User: The target is a MarR family DNA-binding transcriptional regulator from Thermoflavimicrobium: MKQLITLLLQHGLKPLLFDSEIGKLERKFTRSELIALILIKHKGQMTMSQLAAELGAPLSTVTSIGQRLKRRGFIERTRDPKDRRNIIIHLTENGEQLAQQLMELVNQVLKRIEQVLTTEEQEQLLTLIVKVMKAIQTMEPVEKMEQPTIRRINITE

The starting minibinder is: PPRRRFFRVIRRMFRILYRALRNKPGEGGPEDVFFELLRVYNRIGDDEDERERDIAIILFYLMAFVARRYFNRQ

Backbone model:
Amino acid sequence: MKQLITLLLQHGLKPLLFDSEIGKLERKFTRSELIALILIKHKGQMTMSQLAAELGAPLSTVTSIGQRLKRRGFIERTRDPKDRRNIIIHLTENGEQLAQQLMELVNQVLKRIEQVLTTEEQEQLLTLIVKVMKAIQTMEPVEKMEQPTIRRINITE
Amino acid sequence: PPRRRFFRVIRRMFRILYRALRNKPGEGGPEDVFFELLRVYNRIGDDEDERERDIAIILFYLMAFVARRYFNRQ
Repeated sequence: MKQLITLLLQHGLKPLLFDSEIGKLERKFTRSELIALILIKHKGQMTMSQLAAELGAPLSTVTSIGQRLKRRGFIERTRDPKDRRNIIIHLTENGEQLAQQLMELVNQVLKRIEQVLTTEEQEQLLTLIVKVMKAIQTMEPVEKMEQPTIRRINITE
Repeated sequence: PPRRRFFRVIRRMFRILYRALRNKPGEGGPEDVFFELLRVYNRIGDDEDERERDIAIILFYLMAFVARRYFNRQ
């Protein structure tokens, strides 16, 4: 695992994280602003309350994010006709383009991971993640946990 | 404390992925997992230690990759 993570950092992910277009955007936007754009694109539109719930942030914080994104031309806000206290958020054309650019950059990172890892390494990564998942789940108060029913199942033959 | 938040976020990300990998075929998909991971990853604050932020984003991408590969194997 340690060697695999080091390999990814050296060959694939590090340039995308630190010298890439994603890094350039993070100098212009906070992480929450970028994530907000992706979430709004995914949903099509959102109320401010929905965005606050999605970001796990107080409404006042999300209002500030919305004001900054609107000022910069990435979202528009309208009042909900059914409840004028609700602000409905939509992406502008520029907001759509930026959110699409962000999703393309994410997909480039995922593609790079596929290119850096052999098929065997990808299977090892899945296996290791599942192993950690099971360990974390058993750290819950689970009293009568038999040894894993993970028998030697002949999946590969 | 920030360190406890980091570990709580990481543990939550692992649980999200584990639950998704146990779902029946046709229940959820890699896009749903991506957005669940993204929401939890966002809880790492911008004021957190830089190393912890780097680890979290790397894990986010690795988990998103694993989820996509798993669903493609279905």

How does it sit?

Model: The structures and binding effects are computed, not measured, and may be mistaken. The binder uses three helices. The first lies against target M133 and I136. The second covers target I35 and I38, with polar links to R31, S32 and E54. The third follows a largely hydrophobic surface including target L17, V106, I113 and L125. Each mutant is built on and compared with the incumbent, the best design so far.

User: What does F35W/I44E do?

Model: Binder F35, in helix 2, touches target I38, L39 and H42, while loop residue I44 hydrogen-bonds through its backbone to target R31. The predicted effect is strongly negative. No reliable bound arrangement emerges, so contacts cannot show whether the larger ring or the added charge is responsible.

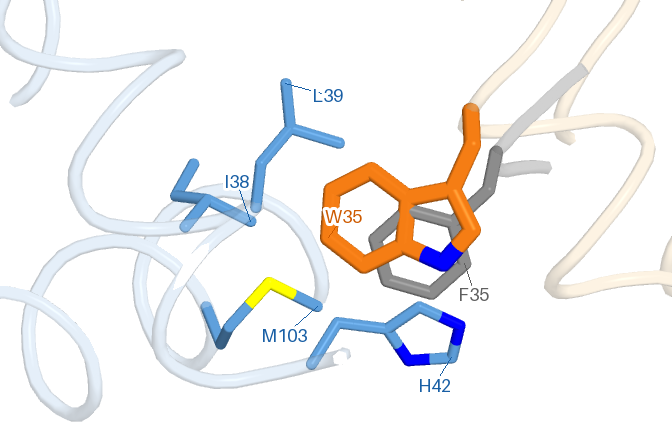
F35W beside target I38, L39 and H42, with the old side chain gray, the new one orange and target residues blue. The close-ups each come from a single predicted structure, whose polar contacts are dashed; the text follows the consensus of the predictions, so the two can differ.

User: And F14L/A64I?

Model: In helix 1, F14 rests on target V132, M133 and I136; in helix 3, A64 grazes target L110. This mutant is predicted to bind more weakly. I64 settles against L110, but L14 loses V132, suggesting that leucine fills less of this hydrophobic patch.

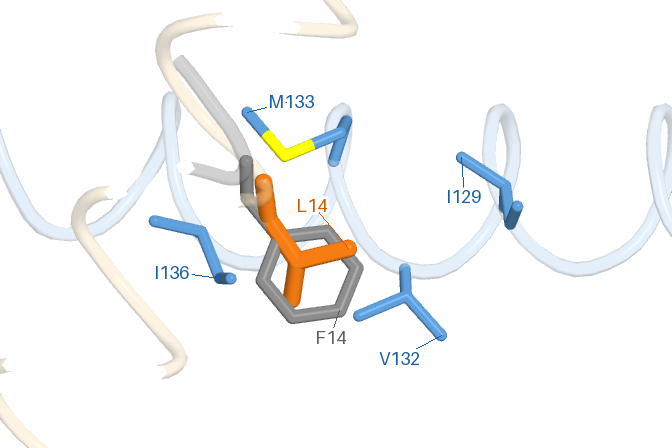
F14L beside target V132, M133 and I136.

User: What about F35Y/I44V, changing the ring by target I38, L39 and H42 and the loop by R31?

Model: The predicted effect is positive, making this the incumbent. Y35 keeps target I38 and H42, binder R39 picks up target L39, and V44 makes no lasting contact. Tyrosine may suit the partly polar surroundings of H42, though neither swap is isolated.

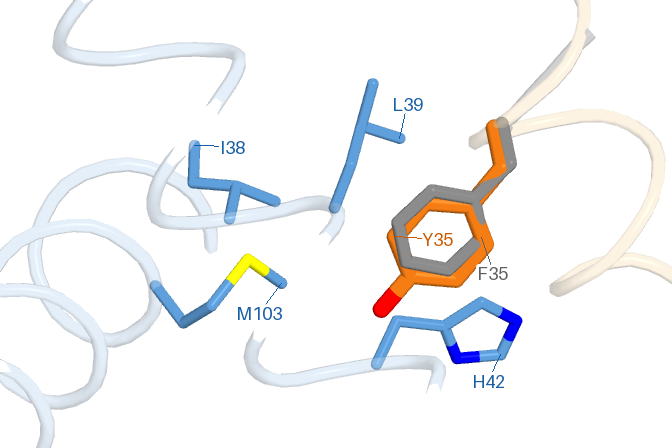
F35Y near target I38, L39 and H42.

User: How does F14M/F65Y fare?

Model: F14 covers target I129, V132, M133 and I136; F65, in helix 3, meets target I113, E114, Q122 and L125. The prediction is that it binds more weakly. M14 loses I129 and I136, and Y65 hydrogen-bonds to Q122 but leaves L125. The new bond probably cannot repay the lost hydrophobic burial.

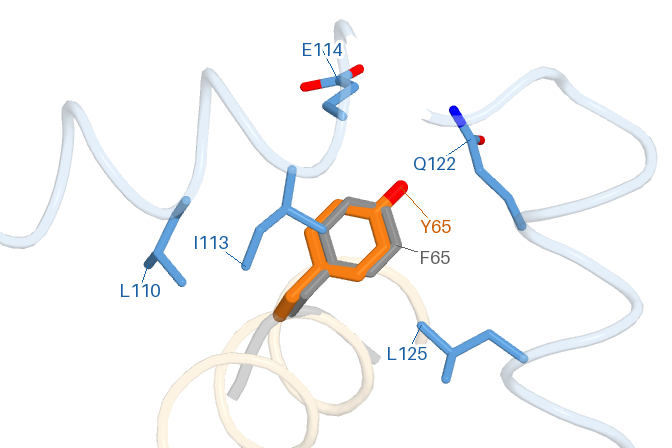
F65Y among target I113, E114, Q122 and L125.

User: What happens with Y61F/R69L?

Model: Both lie in helix 3, where Y61 touches target L17, V106 and V109, and R69 hydrogen-bonds to target Q122. The mutant is predicted to bind more tightly and becomes the incumbent. F61 adds target L110, and L69 leans on Q122. Removing a hydroxyl from oily surroundings plausibly helps, although L69 may contribute.

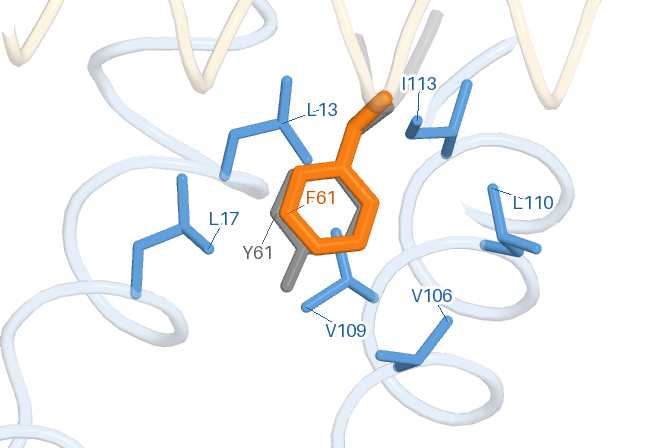
Y61F among target L17, V106, V109 and L110.

User: And F61M/F65I, replacing the rings against target V106 and V109, and Q122 and L125, respectively?

Model: Here the predicted effect is negative. All those contacts disappear, although both new side chains touch target L110. Nonpolar character alone seems insufficient without the rings' breadth.

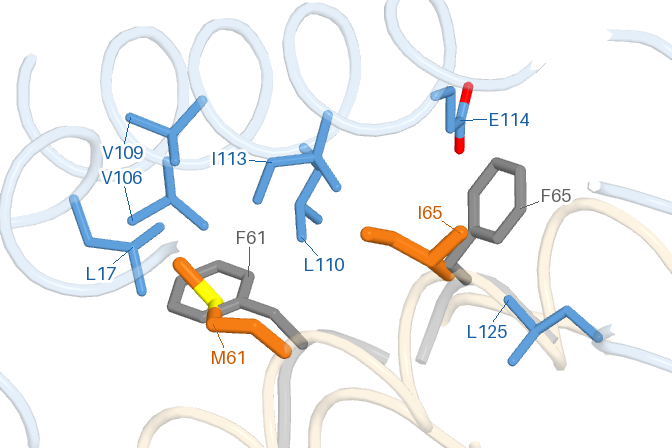
F61M/F65I near target V106, V109, L110, I113 and L125.

User: What about Y35R/L69F?

Model: In the incumbent, Y35 touches target H42 and L69 touches target Q122. This pair is predicted to bind more weakly. F69 adds target E123 and L126. R35 forms a salt bridge with target E54 while binder R39 loses its own, so the ring may be sacrificed merely to relocate a charge pair.

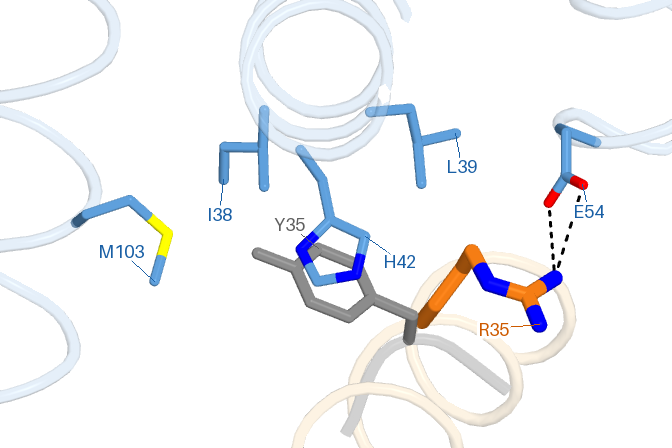
Y35R near target L39, H42 and E54.

User: What does R15Y/R43S/R53Q change?

Model: These arginines only brush the target: R15 at Q137, R43 at L55 and G56, and R53 at R31. The predicted effect is roughly neutral, so the incumbent stays. Y15 and Q53 remain marginal and S43 has no stable partner, which suggests these positions contribute little.

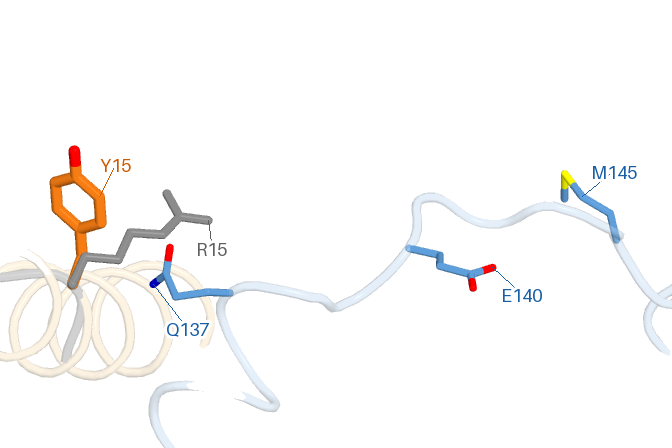
R15Y near target Q137, E140 and M145.

User: And Y41E/I57L/F65W?

Model: Y41, in helix 2, lies on target R31 and I35; I57, in helix 3, on target L17; and F65 between target I113 and L125. The mutant is predicted to bind far more weakly. L57 keeps L17 and W65 adds target L117. E41 pairs with R31 but leaves I35, and binder D46 loses its bridge to R31. Disturbing that network may be costly, as may tryptophan's bulk.

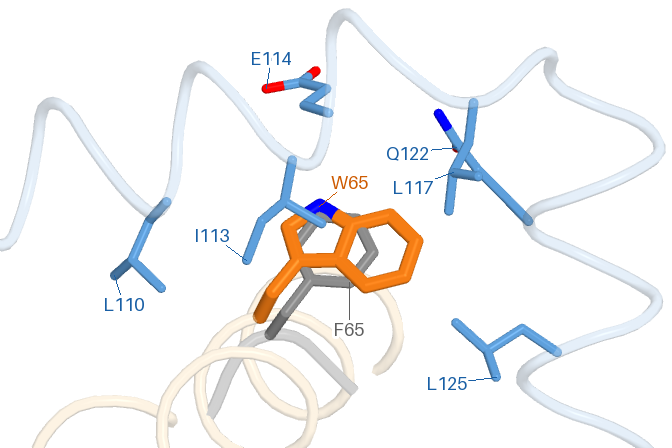
F65W among target I113, L117, Q122 and L125.

User: How about G45Y/F61H/R73L?

Model: The loop backbone at G45 hydrogen-bonds to target R31, F61 nestles among target L17, V106, V109 and L110, and R73 pairs with target E123. A large negative effect is predicted. Both polar links vanish and H61 loses V106. Histidine is probably too polar for that pocket, and the loop may need glycine's flexibility.

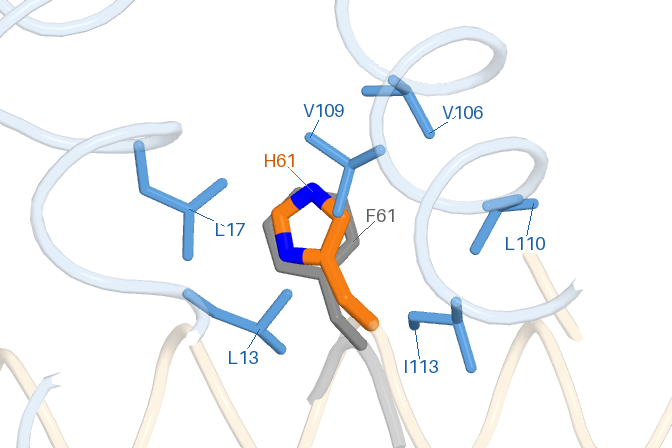
F61H among target L17, V106, V109 and L110.

User: What follows from L38R/R43N?

Model: In helix 2, L38 presses against target I35 and I38, while R43 skims target L55 and G56. This one is predicted to bind much more weakly, with no dependable placement. Since an earlier mutant tolerates losing R43, burying a charge at position 38 is the likelier cause.

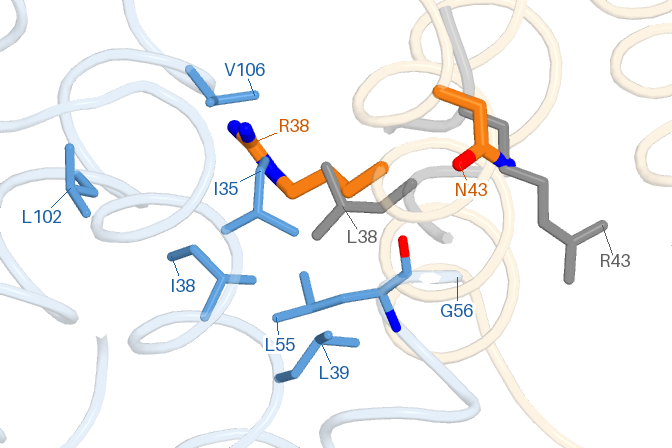
L38R/R43N near target I35, I38, L55 and G56.

User: And Y35G/D46E/I57V? The old residues meet target H42, R31 and L17, respectively.

Model: The predicted effect is sharply negative. V57 retains L17, but G35 leaves H42 and E46 fails to keep the salt bridge to R31. Glycine may also loosen the helix, and the bridge may depend on aspartate's shorter reach.

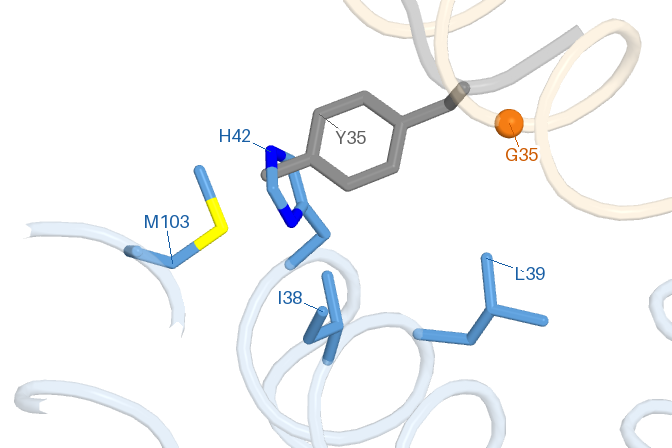
Y35G near target I38, L39 and H42.

User: What about R8Q/L21F/A64V?

Model: In helix 1, R8 has no regular partner and L21 touches target M133; A64 hardly reaches target L110. Predicted to bind more tightly, this becomes the incumbent. Q8 stays uninvolved, F21 spans target V130 and M133, and V64 rests on L110. The larger nonpolar side chains probably fill spare room, though their shares cannot be separated.

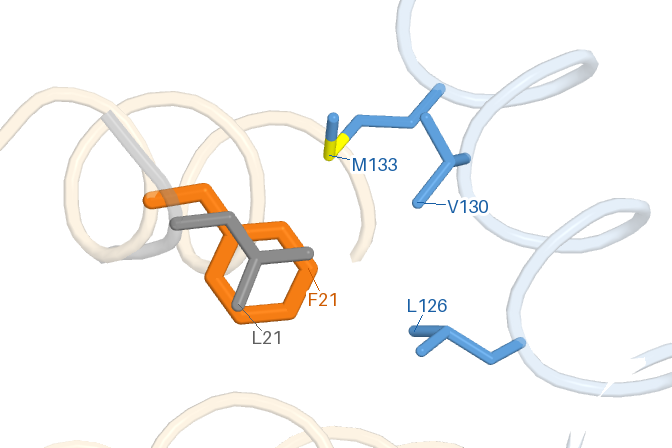
L21F beside target L126, V130 and M133.

User: How does L62I/V66A/N72R compare?

Model: Along helix 3, L62 touches target L8, V66 touches target L125, L126 and I129, and N72 is free. Predicted binding is essentially unchanged, and the incumbent remains. I62 gains L125 and I129, A66 keeps only I129, and R72 pairs with target E114. Gains and losses appear to cancel.

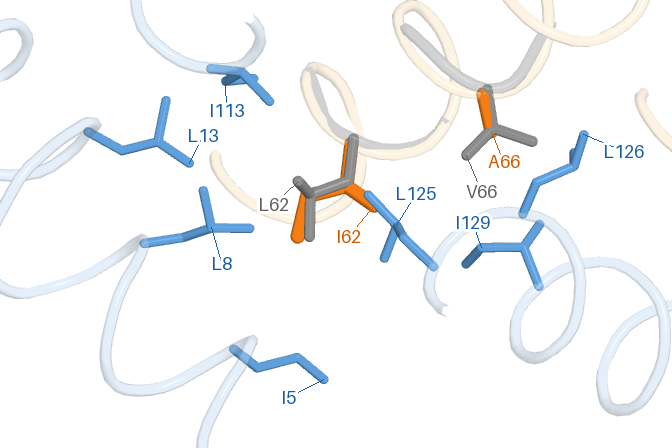
L62I/V66A near target L8, L125, L126 and I129.

User: And L38Q/R68F?

Model: L38 sits on target I35 and I38; R68 hydrogen-bonds to target N107 and lies along L110. The predicted effect is heavily negative, leaving no trustworthy complex to inspect. Glutamine, like arginine, may be too polar at position 38, and phenylalanine cannot supply R68's hydrogen bond.

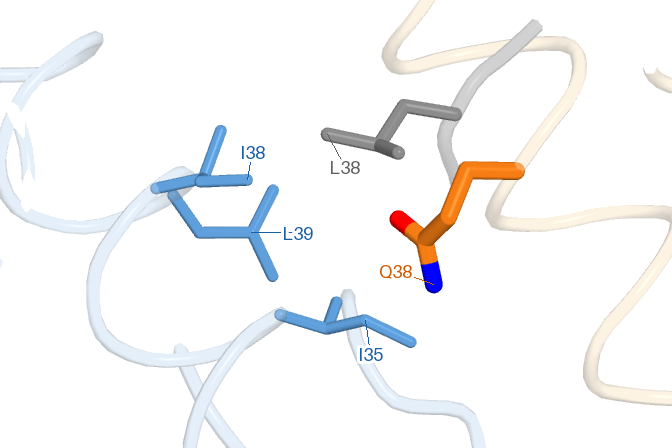
L38Q beside target I35, I38 and L39.

User: What does Y18S/Y35Q do?

Model: Y18, in helix 1, covers target M133 and Q137, and Y35 meets target H42. The mutant is predicted to bind more weakly. Those partners persist, and S18 even hydrogen-bonds to Q137, so the contacts do not explain it. Lost aromatic surface is one possibility.

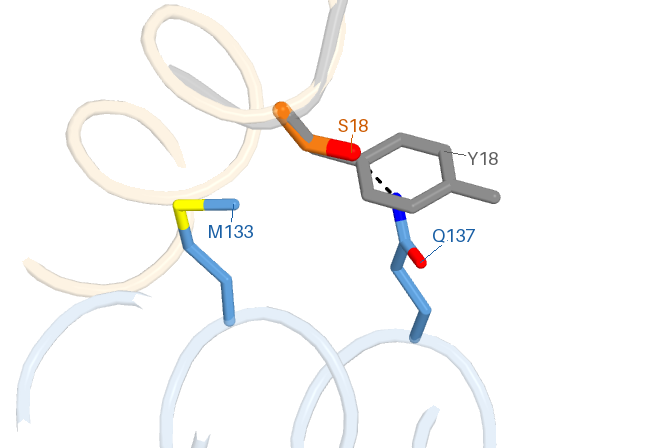
Y18S beside target M133 and Q137.

User: How about F34W/I58M?

Model: F34, in helix 2, contacts target M103 and V106; I58, in helix 3, contacts target L9 and L17. A negative effect is predicted. W34 adds target I38, while M58 exchanges L17 for target L13. Tryptophan may crowd its site, or flexible methionine may fit less snugly.

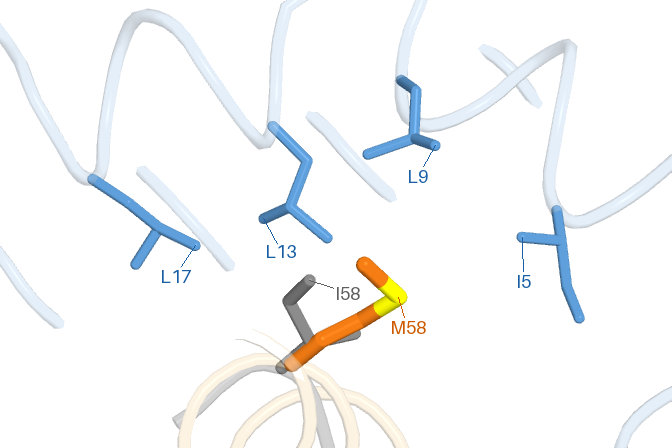
I58M near target L9, L13 and L17.

User: And F14Q/F34W/L69E?

Model: F14 occupies the patch around target V132, F34 meets target M103 and V106, and L69 touches target Q122. This mutant is predicted to bind far more weakly, and its position on the target is uncertain. Polar glutamine on a hydrophobic patch is a plausible cause, though W34 may contribute and E69 could repel target E123.

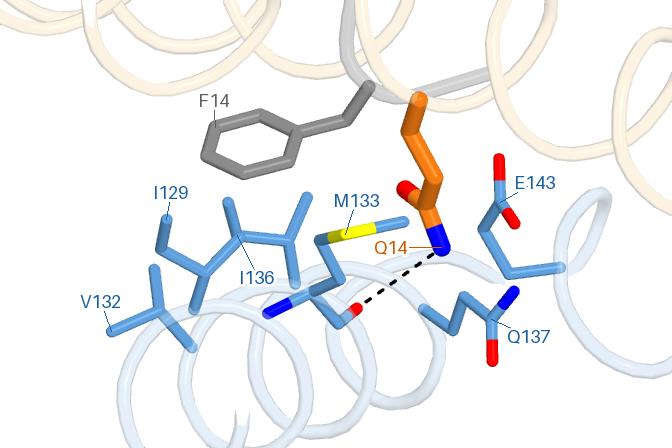
F14Q near target I129, V132, M133 and I136.

User: Which design is best overall, and what does this target want?

Model: The best carries R8Q/L21F/F35Y/I44V/Y61F/A64V/R69L and is predicted to bind far more tightly than the start, with a confidently modelled interface: PPRRRFFQVIRRMFRILYRAFRNKPGEGGPEDVFYELLRVYNRVGDDEDERERDIAIILFFLMVFVARLYFNRQ

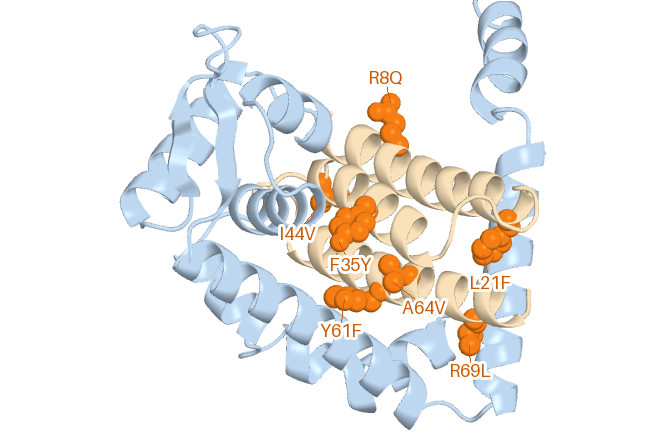
The final complex, with the target pale blue, the binder pale orange and side chains that differ from the start as orange spheres.

Every swap comes with others, so individual preferences are inferred. The predictions favor a broad hydrophobic face: phenylalanine at binder positions 14 and 21 around target M133, at 34 and 61 around target V106, and at 65 against target I113 and L125. They also favor leucine at 38 against target I35 and I38, tyrosines at the partly polar sites 18 and 35, and aliphatic side chains at 58, 64 and 69.

Around that face, they favor keeping binder Y41 and D46 on target R31, R39 on target E54, R68 on target N107 and R73 on target E123. Positions 15, 43 and 53 look tolerant. They disfavor polar side chains at 14, 38 or 61, giving up the interface rings, and enlarging those rings to tryptophan. A new hydrogen bond or salt bridge is not expected to help when it costs well-fitted hydrophobic contact.